# A nanobody against a Eucalyptus helical domain protein

The target was the bifunctional inhibitor/plant lipid transfer protein/seed storage helical domain-containing protein from Eucalyptus.

Target sequence: MTRKGPSPLVTSLLVTALILSSQLAPRVEAVCDASRLLPCLPAFGSPYVQPTAECCGRLKEQQPCLCDFMKDPRYRKYVDSPRAKEILQTCQIPYPRC

Starting nanobody, numbered sequentially along the chain: QVQLVETGGGLVQPGGSLKLSCAASGSTLRPLLTGWYRQAPGKQRELVATMYGDRGKNSEDSVKGRFTISRDNAKNTVYLQMNSLKPEDTAVYYCNAWYDDGGLSNYWGQGTQVTVSS

The predicted pose of the binder on its target:
């Protein structure tokens, strides 16, 4: 599996690596895009704000990318956190094993 | 450093209207997401409305149809139009904004009091 990251080069490699990892499944373009999670920011920023249905849908969409976001210094503070675990649990999304 | 300053609070009678402003300074960046929150005495701070991008707007159920968030990019200011105000809307209102300035950063204003009373 090639490295995943926020750069355009890594994004292209992620699409290819997912296909190679599954061998014959085509990769969705721009699969890893942290901007898709913008609707989740209120929930990440406050323990009393629950994730909306839109936020949960975006987390499900980006679920294959969560480990990459947890390793990225720009997002790690929020995605690799106890609050992220609570949000994923509320959205019924398994916390990723990285 | 971004600084957020809320203005426009005050005393208003039930059924009245107020327009809150949140002016951002200290950066030329536009926020990824801006939100209005409120905290009534003895209660937890709660989200009221959010805006992301130019068009992504949400309001919480308790204020849906009465409060509208908007933005003036030229003034780097976000607004909360509050109509049909009720006594239960009495709270300190805070703005909050998220920026990408080399990483995700989150800023709060100091708040403005809104009092809805006869």
């Amino acid at each position: 599996m090639t490295r995943k990251g926020p750069s355009p080069l890594v994004t292209s490699l992620l699409v290819t690596a997912l296909i190679l990892s599954s061998q014959l499944a085509p990769r969705v373009e721009a699969v890893c895009d942290a901007s898709r999670l913008l609707p989740c920011l209120p929930a990440f920023g406050s323990p009393y704000v629950q994730p909306t249905a839109e936020c949960c849908g975006r987390l499900k969409e980006q679920q294959p990318c969560l480990c990459d976001f947890m390793k990225d210094p720009r997002y790690r503070k929020y995605v690799d956190s106890p609050r992220a675990k609570e949000i994923l649990q509320t959205c019924q999304i398994p916390y990723p094993r990285c | 450093q971004v600084q957020l300053v809320e203005t426009g609070g005050g005393l208003v009678q039930p059924g009245g209207s107020l327009k809150l402003s949140c002016a951002a300074s200290g950066s030329t960046l536009r926020p990824l997401l801006t939100g209005w929150y409120r905290q009534a005495p003895g209660k937890q701070r709660e989200l009221v409305a959010t805006m992301y991008g130019d068009r992504g707007k949400n309001s919480e159920d308790s204020v849906k149809g009465r409060f509208t968030i908007s933005r003036d990019n030229a003034k780097n200011t976000v607004y909360l139009q509050m109509n049909s105000l009720k006594p239960e809307d009495t709270a300190v209102y805070y703005c909050n904004a998220w920026y990408d300035d080399g990483g995700l950063s989150n800023y709060w204003g100091q708040g403005t009091q809104v009092t809805v009373s006869s």

Every structure and binding outcome here came from prediction, and none was measured.

## Side chains in the binding loops

Lysine in place of the binder's Asn58 yielded a mutant predicted to grip the target about as firmly as its parent, the starting nanobody. In CDR2, the asparagine had only grazed target Glu54, and the lysine only grazed target Thr52. Binder Tyr52 lost its hydrogen bond to target Glu54 at no apparent cost.

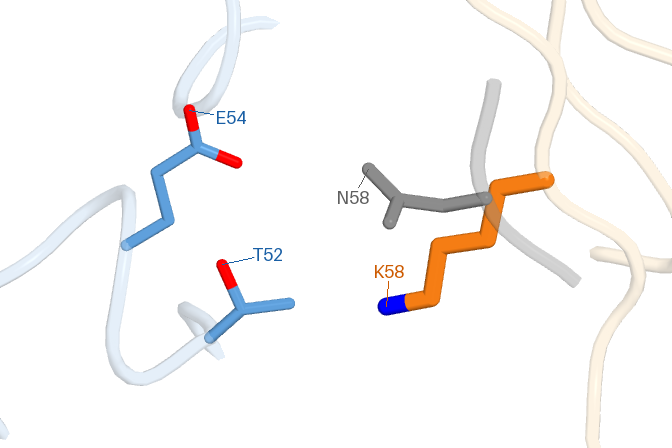
Lysine (orange) in place of Asn58 (gray), with target Thr52 and Glu54 (blue). Throughout, dashed lines are the polar contacts of just the one model drawn; the text follows the consensus of the predictions, so the two can differ.

The modeled complex suggested that phenylalanine in place of Leu104, in CDR3, left binding about the same. Leucine had rested against target Tyr78. The larger ring also reached target Ala34, Leu41 and Tyr75, and its backbone hydrogen-bonded to that of target Arg74. Losses elsewhere may have offset this: binder Leu33 left target Leu41, and binder Tyr52 lost its hydrogen bond.

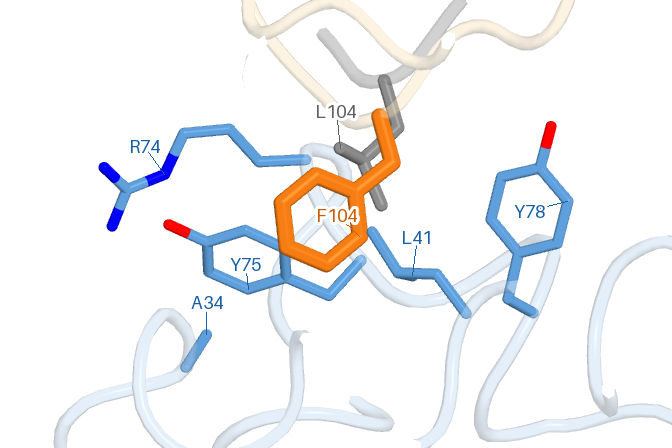
Phenylalanine in place of Leu104, with target Ala34, Leu41, Arg74, Tyr75 and Tyr78.

The mutant with asparagine in place of Leu32 and isoleucine in place of Leu104 showed far poorer predicted binding. It had no reliable bound structure. In the parent, Leu32 of CDR1 lay against target Leu38, a nonpolar partner that would suit an amide poorly, although either mutation could have been responsible.

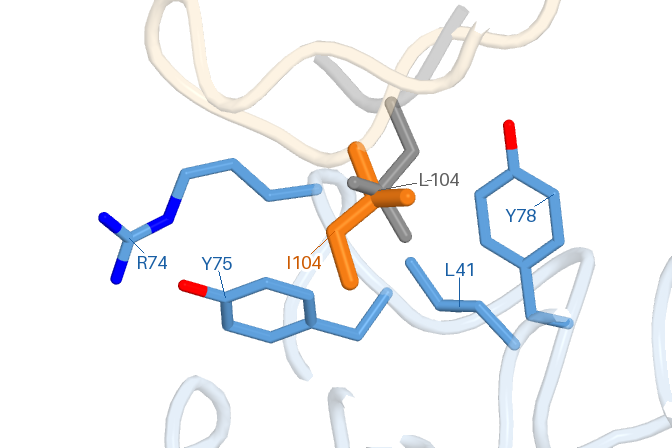
Isoleucine in place of Leu104, with target Leu41, Arg74, Tyr75 and Tyr78.

Predicted affinity with tyrosine in place of Leu32 and glutamine in place of Gly103 turned out far lower. The binder could not be placed with confidence. Tyrosine may have crowded target Leu38. Alternatively, CDR3 may have needed the flexibility of Gly103, even though it made no steady target contact.

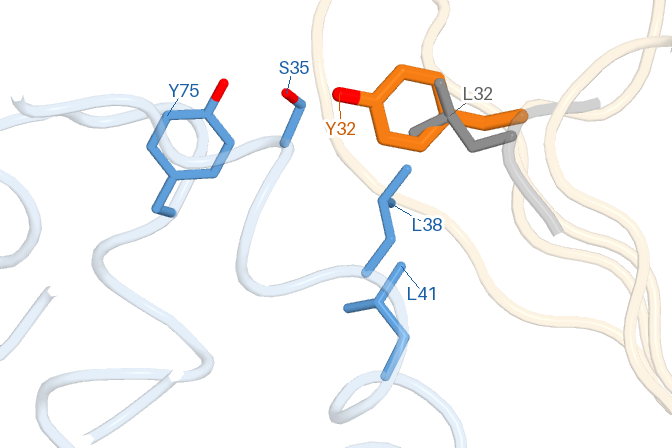
Tyrosine in place of Leu32, with target Ser35, Leu38, Leu41 and Tyr75.

Lysine in place of Trp98 yielded a binder expected to grip far less firmly. The CDR3 tryptophan had spanned target Leu41, Gly45 and Tyr78, all in helices, and without it no convincing complex formed. A slender, charged side chain probably could not replace a broad ring on this largely nonpolar surface.

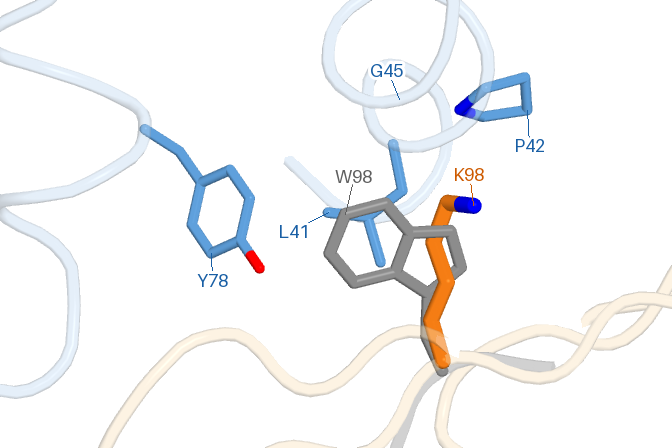
Lysine in place of Trp98, overlaid on the parent's pose, with target Leu41, Pro42, Gly45 and Tyr78.

Modeling suggested that lysine in place of Gly102 and serine in place of Leu104 greatly loosened binding. The binding mode became uncertain. Gly102 had lacked a steady partner, whereas Leu104 had covered target Tyr78. Small, polar serine plausibly gave up that packing, but its effect was not isolated.

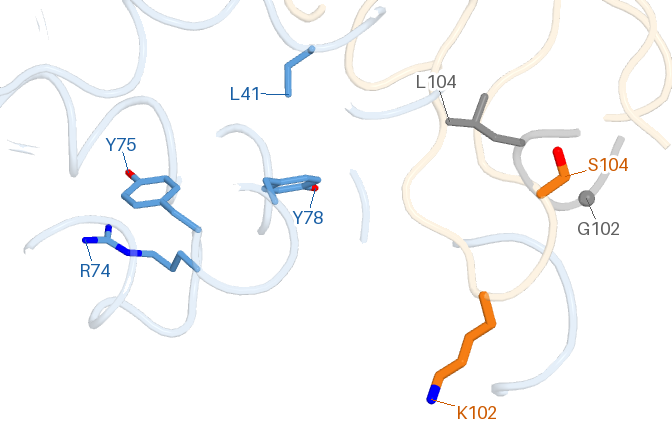
Serine in place of Leu104 and lysine in place of Gly102, with target Leu41, Arg74, Tyr75 and Tyr78.

## CDR1 and CDR2 near target Leu38 and Pro42

The mutant with phenylalanine in place of Tyr52 showed poorer predicted binding. The CDR2 ring still lay against target Leu38 and Pro39 but lacked the hydroxyl that had bonded to Glu54, while binder Leu104 gained a backbone hydrogen bond to target Arg74. Other mutants had lost the Glu54 bond harmlessly, so the contacts did not fully explain the decline.

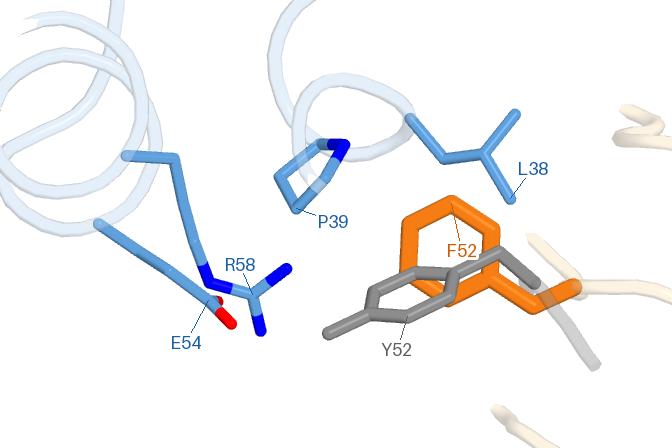
Phenylalanine in place of Tyr52, with target Leu38, Pro39, Glu54 and Arg58.

Computed affinity with isoleucine in place of Leu32 was essentially unchanged. Isoleucine kept the contact with target Leu38 and added Leu41, suggesting that a similar aliphatic side chain sufficed. Elsewhere, binder Tyr37 replaced binder Leu47 against target Val49, binder Leu104 reached target Tyr75, and binder Tyr52 lost its hydrogen bond.

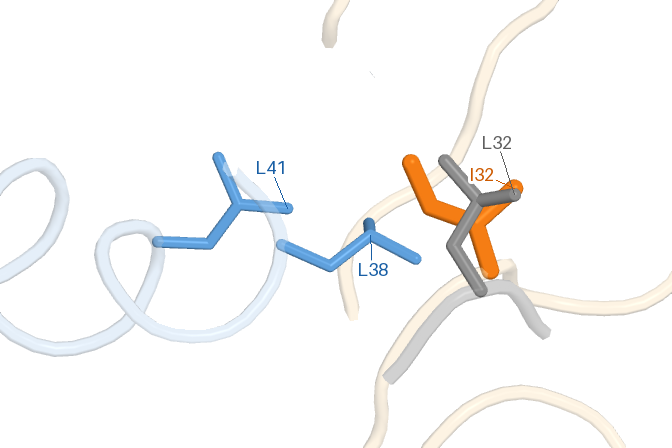
Isoleucine in place of Leu32, with target Leu38 and Leu41.

Aspartate in place of Thr50 and leucine in place of Gly102 yielded a far weaker predicted grip. No dependable complex emerged. Thr50 of CDR2 had just brushed target Pro42, so burying a charge there may have been costly, as may restricting CDR3 by replacing a glycine.

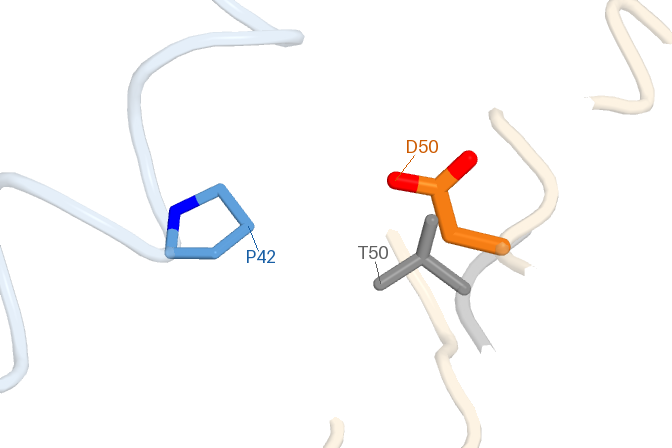
Aspartate in place of Thr50, with target Pro42.

## CDR3 near target Arg74 and Tyr78

The model suggested that tyrosine in place of Asn58, methionine in place of Trp98 and lysine in place of Leu104 sharply loosened binding. The binder found no clear position. Both residues that had pressed on target Tyr78 were replaced, a likelier cause than the change at peripheral Asn58.

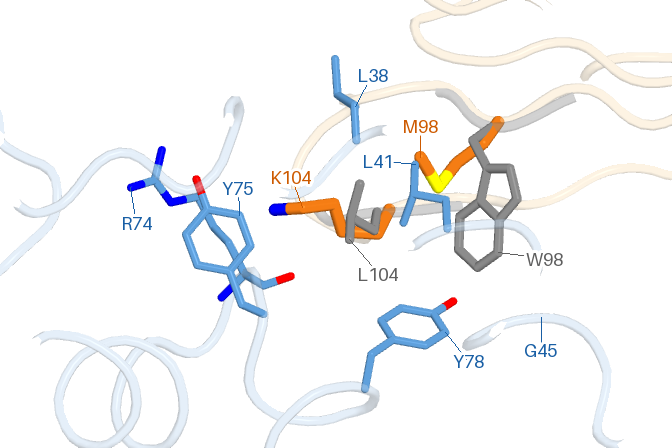
Methionine in place of Trp98 and lysine in place of Leu104, overlaid on the parent's pose, with target Leu41, Gly45, Tyr75 and Tyr78.

The mutant with glutamine in place of both Trp98 and Gly102, and methionine in place of Leu104, showed far poorer predicted binding. It too lacked a reliable pose. Although methionine kept position 104 nonpolar, the ring across target Leu41, Gly45 and Tyr78 was gone, again consistent with a need for tryptophan.

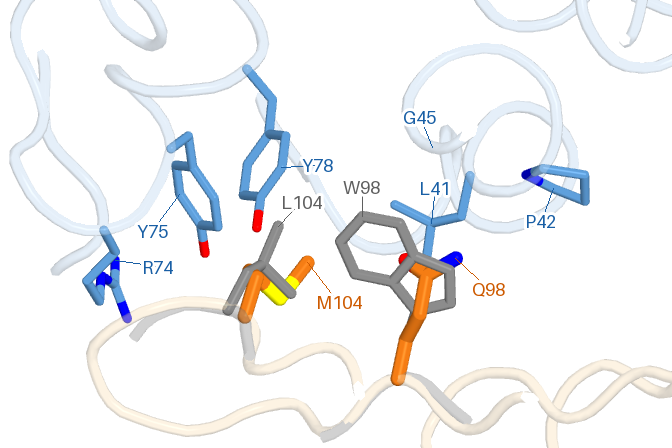
Methionine in place of Leu104 and glutamine in place of Trp98, overlaid on the parent's pose, with target Leu41, Gly45, Tyr75 and Tyr78.

Predicted affinity with valine in place of Leu104 turned out higher than that of the parent, still the starting nanobody. Valine kept the packing against target Tyr78, added Tyr75 and made a backbone hydrogen bond to Tyr78. Binder Asp100 also gained a salt bridge with target Arg74, so the shorter side chain may have let CDR3 settle closer. This mutant became the parent.

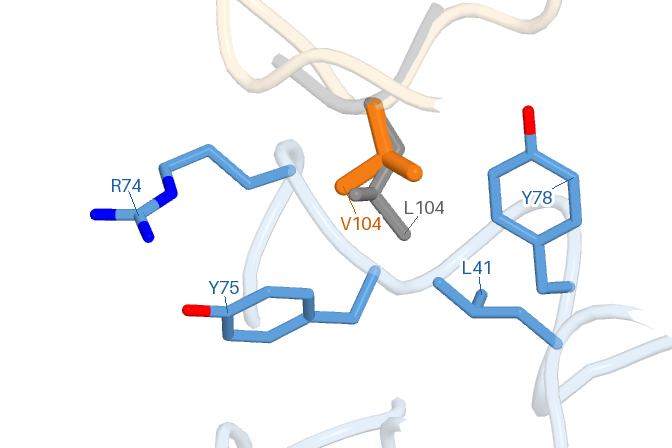
Valine in place of Leu104, with target Leu41, Arg74, Tyr75 and Tyr78.

Leucine in place of both Asp100 and Val104, with asparagine in place of Ser105, yielded a binder predicted to grip more firmly still. Leu100 traded the salt bridge for packing against target Arg74, whose side chain is partly nonpolar. The restored Leu104 held target Tyr75 and Tyr78 and bonded backbone to backbone with Arg74. Asn105 skimmed target Tyr78, as serine had, and also Lys77, while binder Trp98 gained target Phe44. No single mutation could be credited, and all three were carried forward.

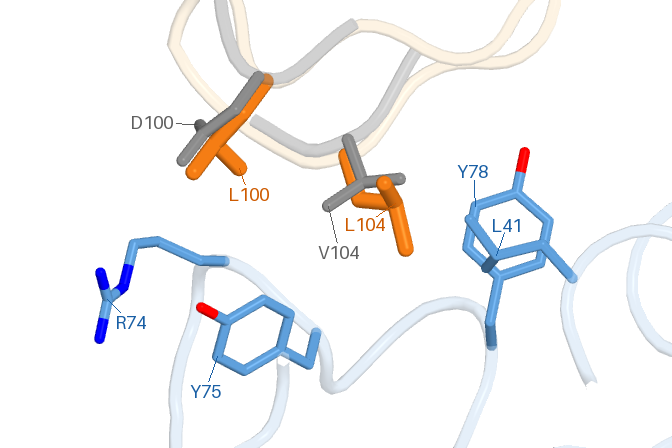
Leucine in place of Val104 and Asp100, with target Leu41, Arg74, Tyr75 and Tyr78.

## Across the three loops

Modeling suggested that asparagine in place of Leu33, glycine in place of Thr50 and histidine in place of Asn106 greatly loosened binding. No trustworthy complex remained. Leu33 of CDR1 had covered target Leu41 and Pro42, whereas the other two residues made only glancing contacts, so losing the leucine was the likeliest cause, though unproven.

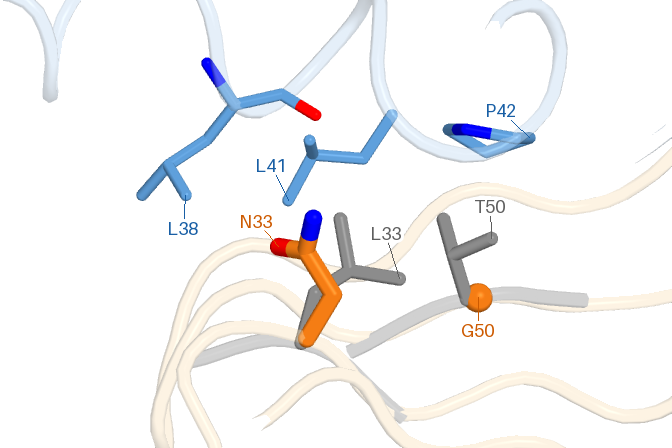
Asparagine in place of Leu33 and glycine in place of Thr50, overlaid on the parent's pose, with target Leu38, Leu41 and Pro42.

The mutant with phenylalanine in place of Tyr52, alanine in place of Gly103 and isoleucine in place of Leu104 showed poorer predicted binding. Phe52 kept target Leu38 but lost Pro39, Ala103 leaned on target Arg74, and Ile104 exchanged target Tyr75 for Leu41. Phenylalanine had been unfavorable alone and may have contributed again.

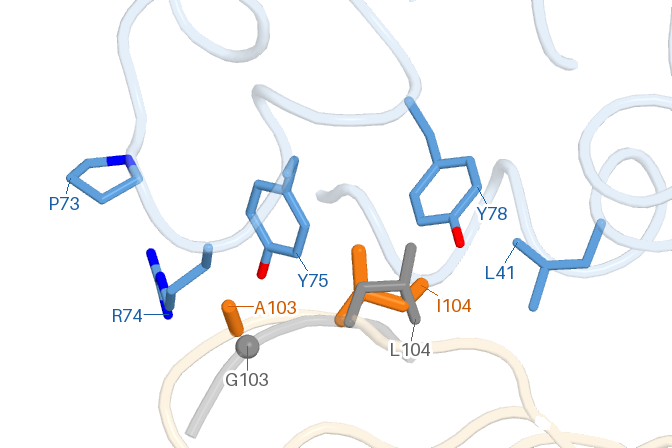
Isoleucine in place of Leu104 and alanine in place of Gly103, with target Leu41, Arg74, Tyr75 and Tyr78.

Computed affinity with threonine in place of Tyr52 and leucine in place of Asn106 turned out higher. Thr52 gave up the contacts with target Leu38 and Pro39, and binder Leu47 left target Pro42. In CDR3, however, Leu106 settled against target Gly45, which asparagine had only grazed. Glycine leaves room on a helix for a nonpolar partner, which may explain the gain, but neither mutation was tested alone. Both entered the parent.

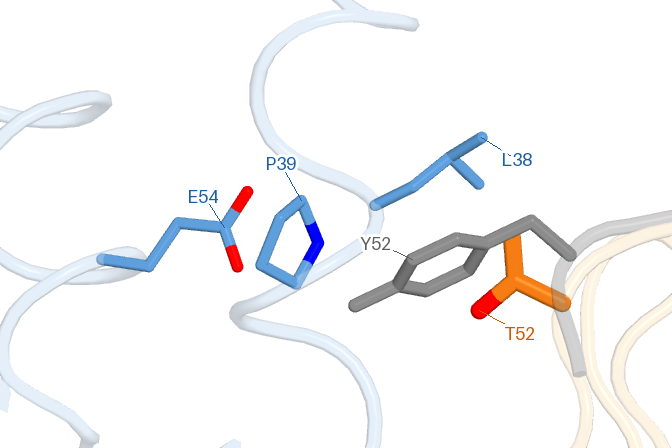
Threonine in place of Tyr52, with target Leu38, Pro39 and Glu54.

Arginine in place of Gly102 yielded a binder expected to grip about as firmly as this parent. Like glycine, it merely brushed target Arg74, suggesting that the long side chain stayed largely outside the interface. It was not retained.

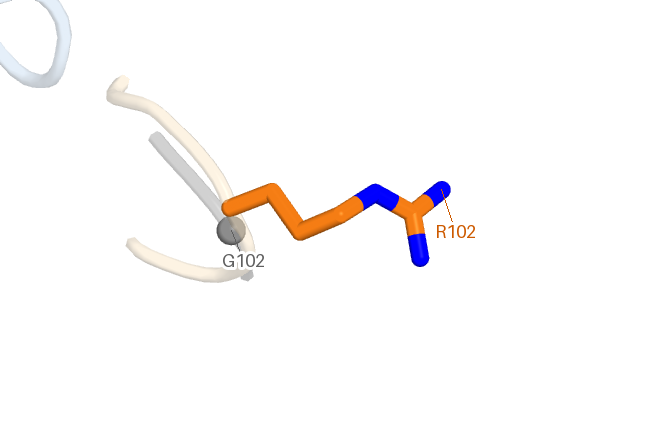
Arginine in place of Gly102, with no target residue close enough to draw.

## The whole interface

The best design carried Thr52, Leu100, Asn105 and Leu106, and was predicted to bind far better than the starting nanobody, with a confidently modeled interface.

Final sequence: QVQLVETGGGLVQPGGSLKLSCAASGSTLRPLLTGWYRQAPGKQRELVATMTGDRGKNSEDSVKGRFTISRDNAKNTVYLQMNSLKPEDTAVYYCNAWYLDGGLNLYWGQGTQVTVSS

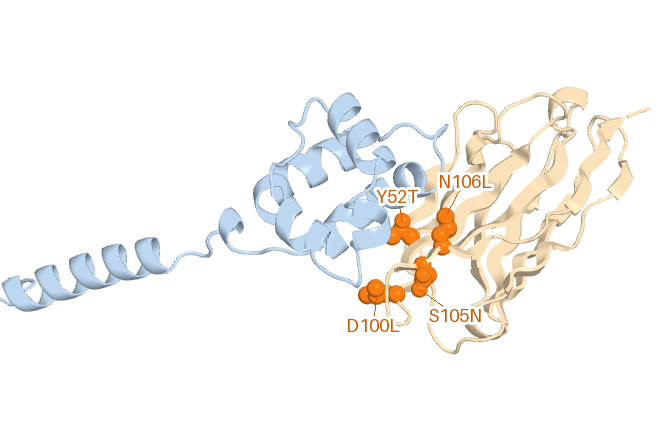
The final complex, with the target pale blue, the binder pale orange and the side chains that differ from the start as orange spheres.

The predictions favored a largely nonpolar binding face. At its center, binder Trp98 spread its ring over target Leu41, Phe44, Gly45 and Tyr78. CDR1 supplied aliphatic side chains: leucine or isoleucine at 32 against target Leu38, and leucine at 33 against target Leu41 and Pro42. Position 104 suited leucine or valine against target Tyr75 and Tyr78, with a backbone hydrogen bond, and tolerated phenylalanine. Binder Leu106 covered target Gly45, while framework Gln44 and Leu47 met target Tyr48 and Val49, respectively.

The predictions argued against replacing Trp98 or putting phenylalanine at 52 and, less certainly because those mutations came in combinations, against polar residues at 32, 33 or 104 and aspartate at 50. The best design needed neither a hydrogen bond to target Glu54 nor a salt bridge to target Arg74.